Side-chain swaps in a minibinder against a type I site-specific deoxyribonuclease

The target was a bacterial type I site-specific deoxyribonuclease.

Target sequence: MSGKEAQARVKIDKLLLEANWRLVEERGKKPNVICEHRITKKRYSTDSMGDDFEKAKNGFVDYVFFDNSNKPIGVLEAKRESVNPLEAKEQARTYAQSLNVRHIFLSNGNVHYYWDLEEGNPQVITKFLSLEELGEAKKWNPNPSRL

Starting binder sequence: NLPSNILPKLGFIYIVTLAQFNRLSYYNEEEYRIAKKYKKKAKKKFKKAVKEFKEMKKKGLSEEEAEELLDKFREEMRKLNKEAEKEIKKSRKS

A model of the two together, with the target as the first chain:
């Protein structure tokens, strides 16, 4: 992770906290967003899986969002500040589809998009949607071929 | 969803499953032991899925076969997560 991508992630983390997401345990409540740093480090090592898998881990999306039932509901891909976040559109779609989730955020720390795979194209946003706001979104469309 | 993209997708499902086990609990040593047991079960199923993918890829894996493999693995991980949740909740009542 480059120093410029780290700068973007600091901004993204702040915006996620402002949208009431928990990146760490707070007041007895477990985090409901897990970032790549925590996914791939100590607790999620797959060190016996071979070189192809280790390289694939470097391409995973940066954040996974969970609902109150411990189910994944969305992903976020972060880019460094100089990169248009829409360049991550297909990468984010790939991993959202692998989890069978519909909610995507794309961000470079300054410019942000929300993309509901079942409803249309990425939309520019100025703050991230909360877990509650994602729950108010239209129910998931069972026609995945539109993705 | 080209056949060559299956391994990263399997790996991502697996890593998220490990995260789900960690989110279930950590109040005491028994819950850590249960979570560790399910992580081990998930790892075994992941290795099997990777082996199955590689064998099918040699035979010219179709997009339909790729999606079936992913669906099967997702369902196996969902079942393990449900079982782990039940066992941890039972341990809290003991």

All structures here were modeled, and the effects on binding are estimates drawn from them, untested by experiment.

The first variant put aspartate in place of the binder's Leu7, alanine in place of Ile13, glutamine in place of Leu24 and tryptophan in place of Tyr26. Ile13 had rested on the target's Ser98, while the others had grazed its Asp52, Asn70 and Lys30, respectively. The combination was computed to be strongly unfavorable, and the starting binder remained the parent sequence. No reliable complex emerged, so contacts could not explain the loss.

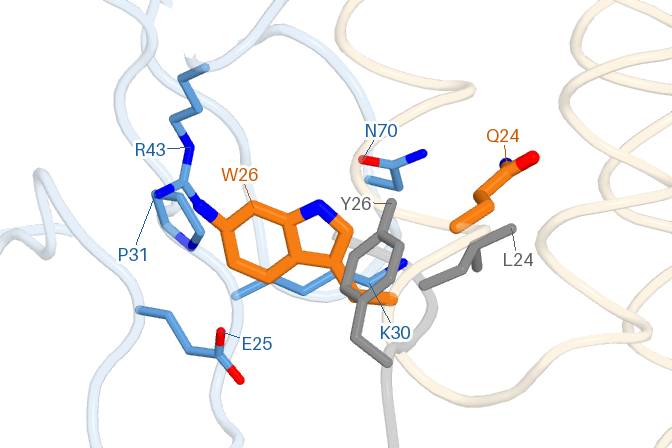
Tryptophan in place of Tyr26 and glutamine in place of Leu24, with old side chains gray, new ones orange, and target residues such as Lys30 and Asn70 blue. The close-ups each come from a single predicted structure, whose polar contacts are dashed; some don't hold up in repeat predictions, and the text doesn't count them.

Next came arginine in place of Pro8, histidine in place of Tyr14, leucine in place of Arg23 and glutamate in place of Lys47. Pro8 had touched the target's Ala56 and Tyr95, Arg23 had hydrogen-bonded to its Pro31 and Asn70, and Lys47 had met its Met49; Tyr14 had no steady partner. This set, too, was computed to be strongly unfavorable. Leu23 lay against target Pro31 and Ile34, but Arg8 held nothing. Losing the proline's packing may have contributed, though no swap was isolated.

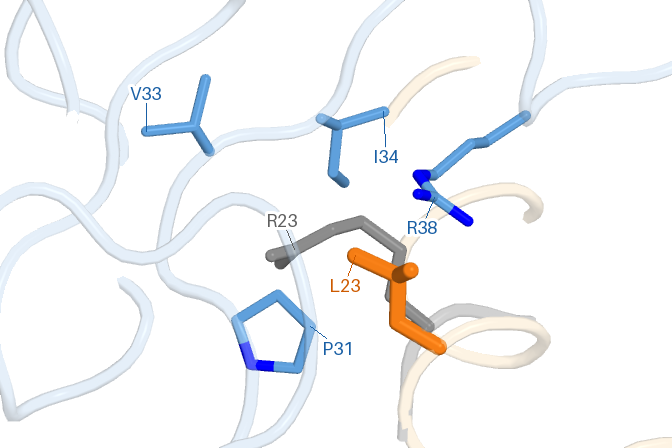
Leucine in place of Arg23 near target Pro31 and Ile34, with the old binder overlaid on the new pose.

Another variant carried serine in place of Gly11, methionine in place of Gln20, aspartate in place of Ser25 and valine in place of Lys47. Gly11 had brushed the target's Phe53 and Phe60, Gln20 had hydrogen-bonded to its Asn70, Ser25 had skimmed its Lys30, and Lys47 had touched its Met49. The computed effect was heavily unfavorable. Without a trustworthy pose, crowding at position 11 and loss of the glutamine's amide were only possible explanations.

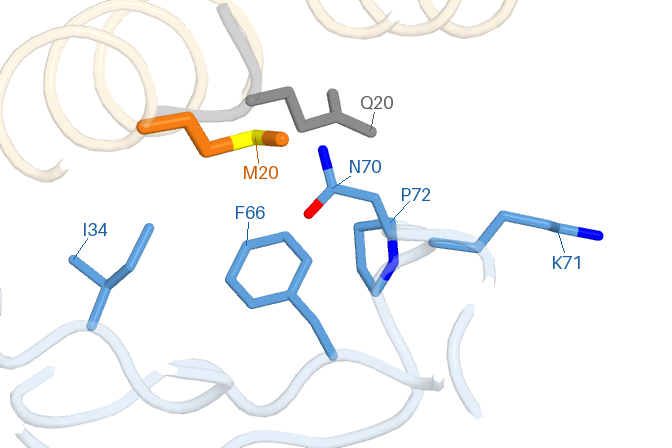
Methionine in place of Gln20, beside target Phe66, Asn70 and Pro72.

Then came arginine in place of Lys9, aspartate in place of Asn22, tryptophan in place of Tyr26 and lysine in place of Glu55. Lys9 had leaned on the target's Thr94 and Ser98, Asn22 had hydrogen-bonded to its Tyr44, and Tyr26 had grazed its Lys30; Glu55 had no lasting contact. This variant was computed to be favorable and became the parent sequence.

Arg9 now hydrogen-bonded to target Ser98, and Asp22 formed a salt bridge with target Arg43. Trp26 spread over the target's Glu25, Lys30 and Pro31 and hydrogen-bonded to that glutamate, while Lys55 stayed unengaged. Charge pairing and the broader ring plausibly helped, but the credit belonged to the group.

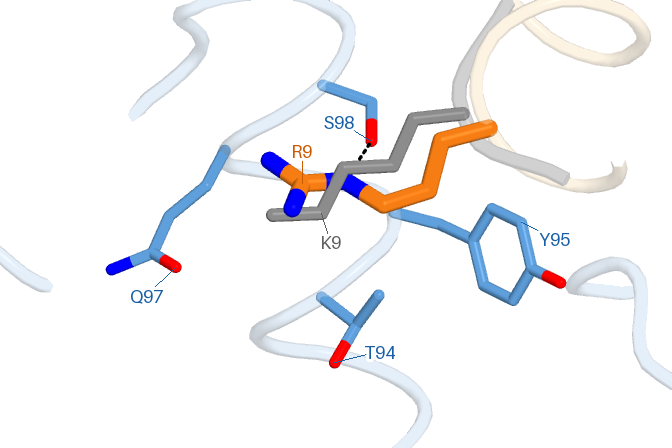
Arginine in place of Lys9, with target Thr94 and Ser98.

The following variant had glycine in place of Asn5, tyrosine in place of Phe12, glutamate in place of Gln20 and lysine in place of Arg23. Asn5 had skimmed the target's Thr94, Phe12 had nestled among its Phe60, Val61, Val64, Tyr95 and Leu99, and both Gln20 and Arg23 had hydrogen-bonded to its Asn70. These swaps were computed to be very unfavorable. No dependable pose resulted; a hydroxyl in that greasy pocket was one possible cause.

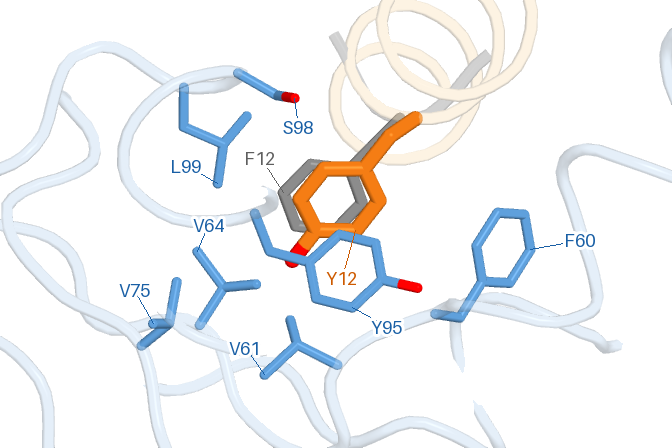
Tyrosine in place of Phe12, among target Phe60, Val64, Tyr95 and Leu99.

A single swap put valine in place of Ala19, which had only just reached target Ile34 and Phe66. It was computed to be neutral and was not kept. Valine packed against both and against target Ile39, so added contact brought no evident gain.

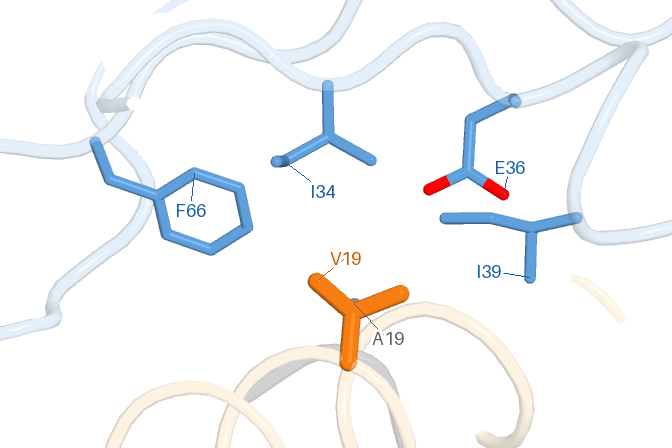
Valine in place of Ala19, near target Ile34, Ile39 and Phe66.

Histidine in place of Leu7 came with arginine in place of Leu18, asparagine in place of Gln20 and valine in place of Lys47. The old residues had touched the target's Asp52, Tyr44, Asn70 and Met49, respectively. The outcome was computed to be sharply unfavorable. The binder shifted, positions 7, 18 and 47 lost their partners, and Asn20 kept only target Phe66. Perhaps the shorter amide could not reach the backbone that glutamine had held.

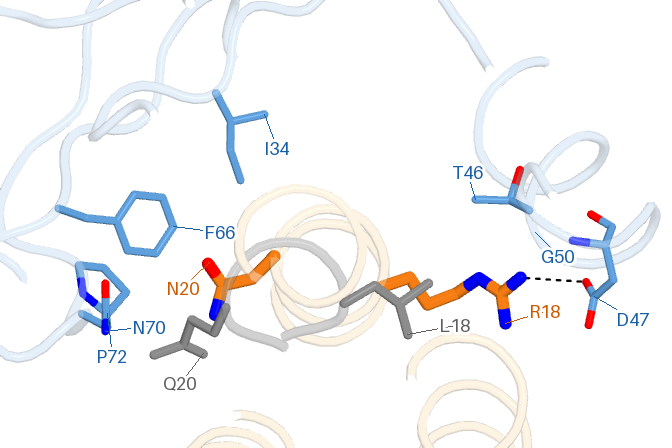
Asparagine in place of Gln20 and arginine in place of Leu18, with target Thr46, Phe66 and Asn70.

Leucine in place of Arg23 then appeared alone. The arginine had lain against the target's Lys30 and Phe66, with hydrogen bonds to its Lys30, Pro31 and Asn70. Computed to be favorable, this swap entered the parent sequence. Leucine retained the backbone hydrogen bond to target Lys30 and fitted against target Pro31, Phe66 and Asn70. A compact hydrophobic side chain apparently suited the proline and phenyl rings better than a long charged one. The earlier loss involving this leucine therefore probably arose from its companions.

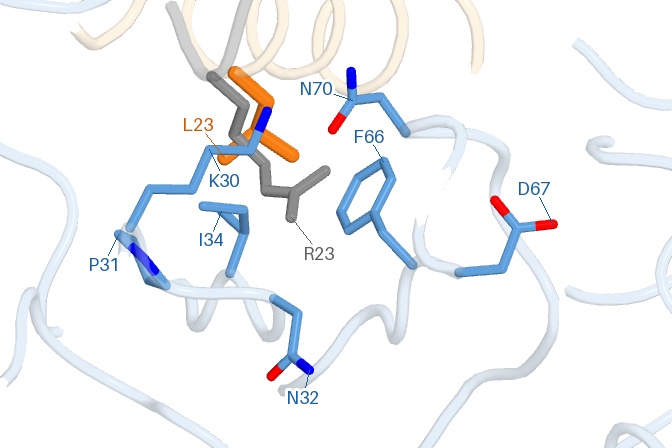
Leucine in place of Arg23, with target Lys30, Pro31, Phe66 and Asn70.

The next variant brought phenylalanine in place of Tyr14, arginine in place of Ala19, serine in place of Gln20 and glutamate in place of Leu23. Tyr14 had contacted the target's Thr46 and Met49, Ala19 its Ile34 and Tyr44, and both Gln20 and Leu23 its Phe66 and Asn70. Together they were computed to be strongly unfavorable. Arg19 and Glu23 met target Ile34, which Ser20 only brushed, and the hydrogen bonds from positions 20 and 23 vanished. Charges probably suited this largely nonpolar patch poorly.

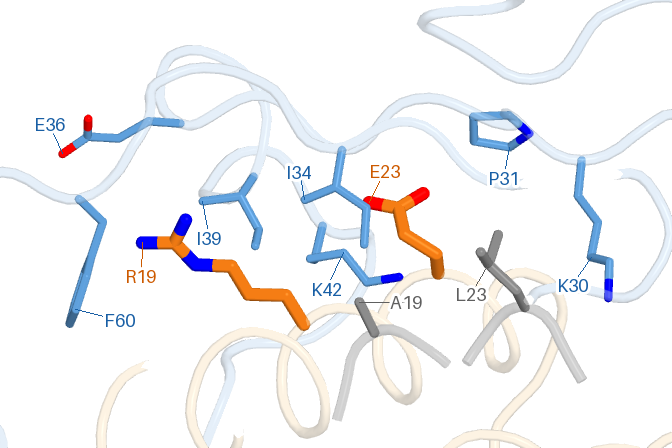
Arginine in place of Ala19 and glutamate in place of Leu23, near target Pro31, Ile34 and Ile39.

Valine in place of Ala19 returned, the alanine now resting on target Ile34 and Tyr44. Again the computed effect was neutral, and alanine stayed. Valine added target Phe66 while binder Leu23 slipped off target Pro31, possibly an even trade.

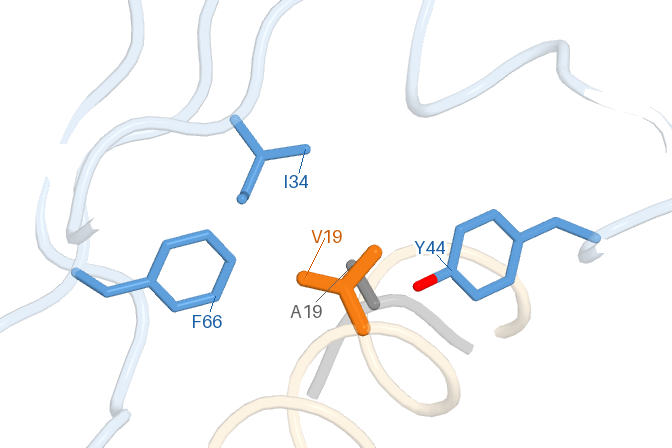
Valine in place of Ala19, beside target Ile34, Tyr44 and Phe66.

Another set put valine in place of Ile13, tyrosine in place of Trp26, glycine in place of Tyr27 and aspartate in place of Arg78. Ile13 had touched the target's Ser98 and Leu147, Trp26 its Glu25, Lys30 and Pro31, Tyr27 its Gly28 and Lys30, and Arg78 its Ser145. This was computed to be unfavorable. Val13 lost target Leu147, Tyr26 kept the hydrogen bond but lost target Pro31, and Gly27 and Asp78 held nothing. The smaller side chains may collectively have covered too little surface.

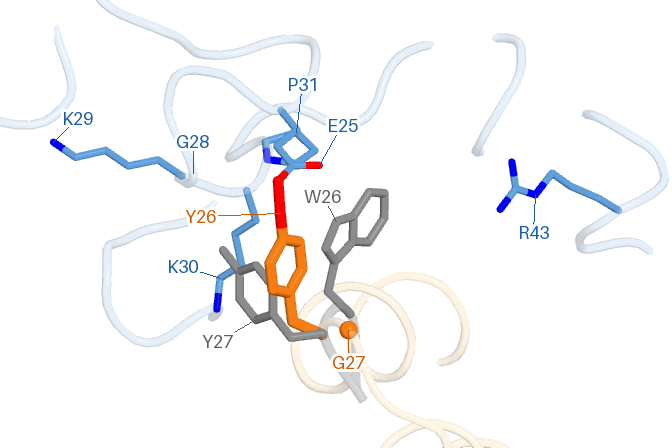
Tyrosine in place of Trp26 and glycine in place of Tyr27, with target Glu25, Lys30 and Pro31.

Asparagine in place of each of Asp22, Leu24 and Tyr27 was combined with lysine in place of Arg74. Asp22 had paired with the target's Arg43, Leu24 had grazed its Lys30 and Asn70, Tyr27 had held its Gly28 and Lys30, and Arg74 had hydrogen-bonded to its Ser98 backbone. The variant was computed to be unfavorable. Asn24 hydrogen-bonded to target Asn70, and Lys74 to target Gln97 and Asn100, but Asn27 was idle and the salt bridge was gone. The new bonds perhaps could not repay that lost charge pair.

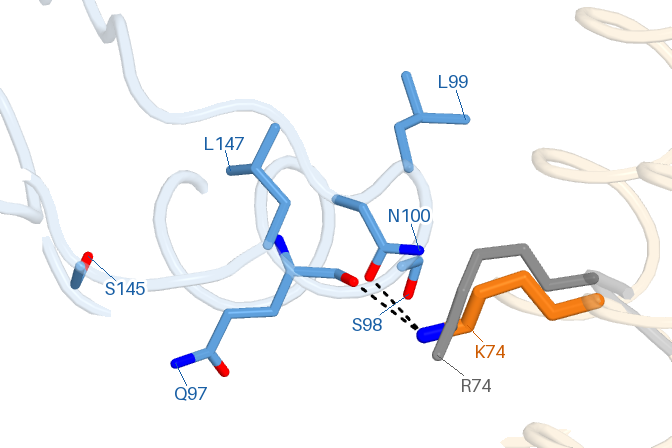
Lysine in place of Arg74, near target Gln97, Ser98 and Asn100.

Asparagine in place of Arg78 altered a residue that had rested on target Ser145. The swap was computed to be neutral and was left behind. That contact disappeared, as did several with target Leu147, suggesting that this end of the target contributed little.

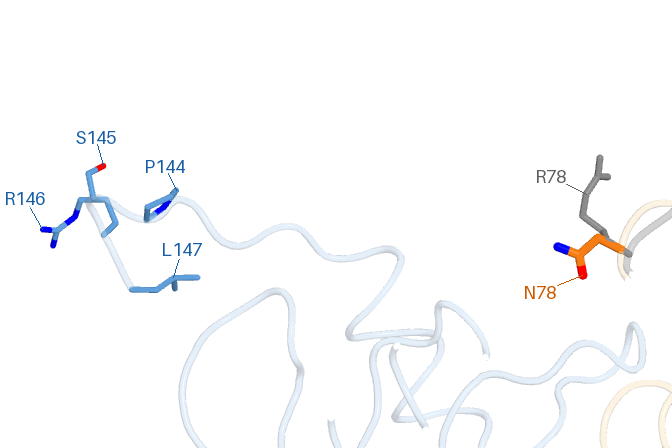
Asparagine in place of Arg78, with target Ser145 and Leu147.

Then came isoleucine in place of Leu7, methionine in place of Leu24, glycine in place of Tyr27 and asparagine in place of Arg78. Leu7 had met the target's Ala56, Leu24 had skimmed its Lys30 and Asn70, Tyr27 had held its Gly28 and Lys30, and Arg78 had touched its Ser145. With the effect computed to be neutral, the parent sequence stood. Ile7 moved to target Asp52, Met24 stayed marginal, and Gly27 and Asn78 had no steady partners. These positions seemed tolerant.

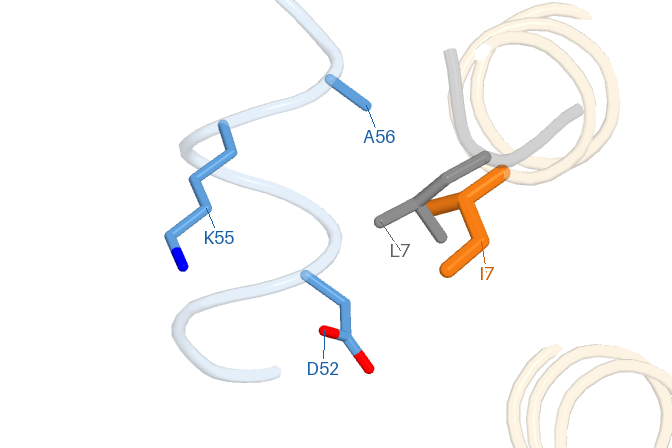
Isoleucine in place of Leu7, beside target Asp52 and Ala56.

Glycine in place of Tyr27 was also tried alone. The tyrosine had hydrogen-bonded to the target backbone at Gly28 and Lys30. Its removal was computed to be neutral and was not adopted. Glycine made no lasting contact, so those bonds looked dispensable, and the earlier losses involving this position more likely came from other swaps.

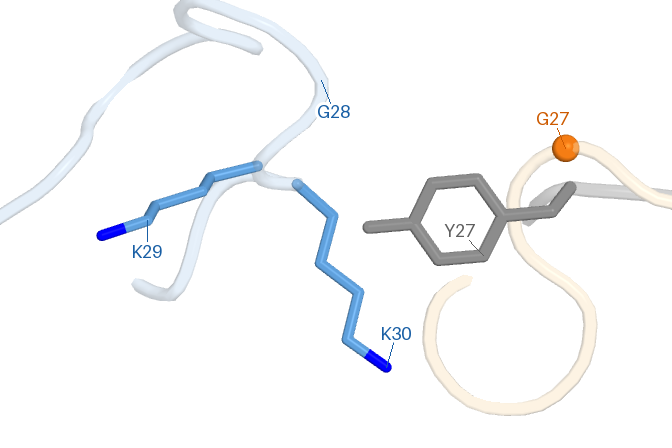
Glycine in place of Tyr27, near target Gly28, Lys29 and Lys30.

The best design overall carried Arg9, Asp22, Leu23, Trp26 and Lys55. It was computed to be favorable relative to the start, with a confidently modeled interface.

Final binder sequence: NLPSNILPRLGFIYIVTLAQFDLLSWYNEEEYRIAKKYKKKAKKKFKKAVKEFKKMKKKGLSEEEAEELLDKFREEMRKLNKEAEKEIKKSRKS

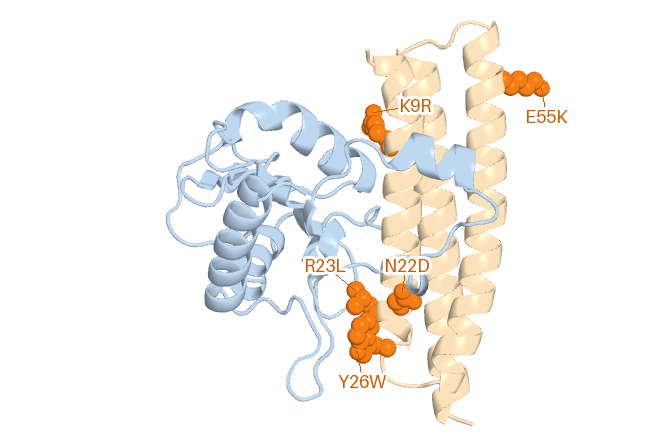
The final complex, with the target pale blue, the binder pale orange and side chains that differ from the start as orange spheres.

For this target, the predictions favored a first helix with a hydrophobic face: Phe12 in the pocket around target Phe60, Tyr95 and Leu99, with Ile15, Val16 and Leu18 along the same helix and alanine or valine at 19. Leucine at 23, against target Pro31 and Phe66, was the only gain traced to a single swap. Favored as a group were arginine at 9 by target Ser98, aspartate at 22 facing target Arg43, and tryptophan at 26 over target Glu25 and Pro31. Binder positions 27 and 78 could give up their contacts at little predicted cost.

The predictions also favored keeping Gln20 beside target Phe66 and Asn70, since every variant replacing it fared far worse, though always alongside other swaps. With the same caveat, they argued against a hydroxyl at binder position 12, arginine at 18 or 19, and glutamate or lysine at 23.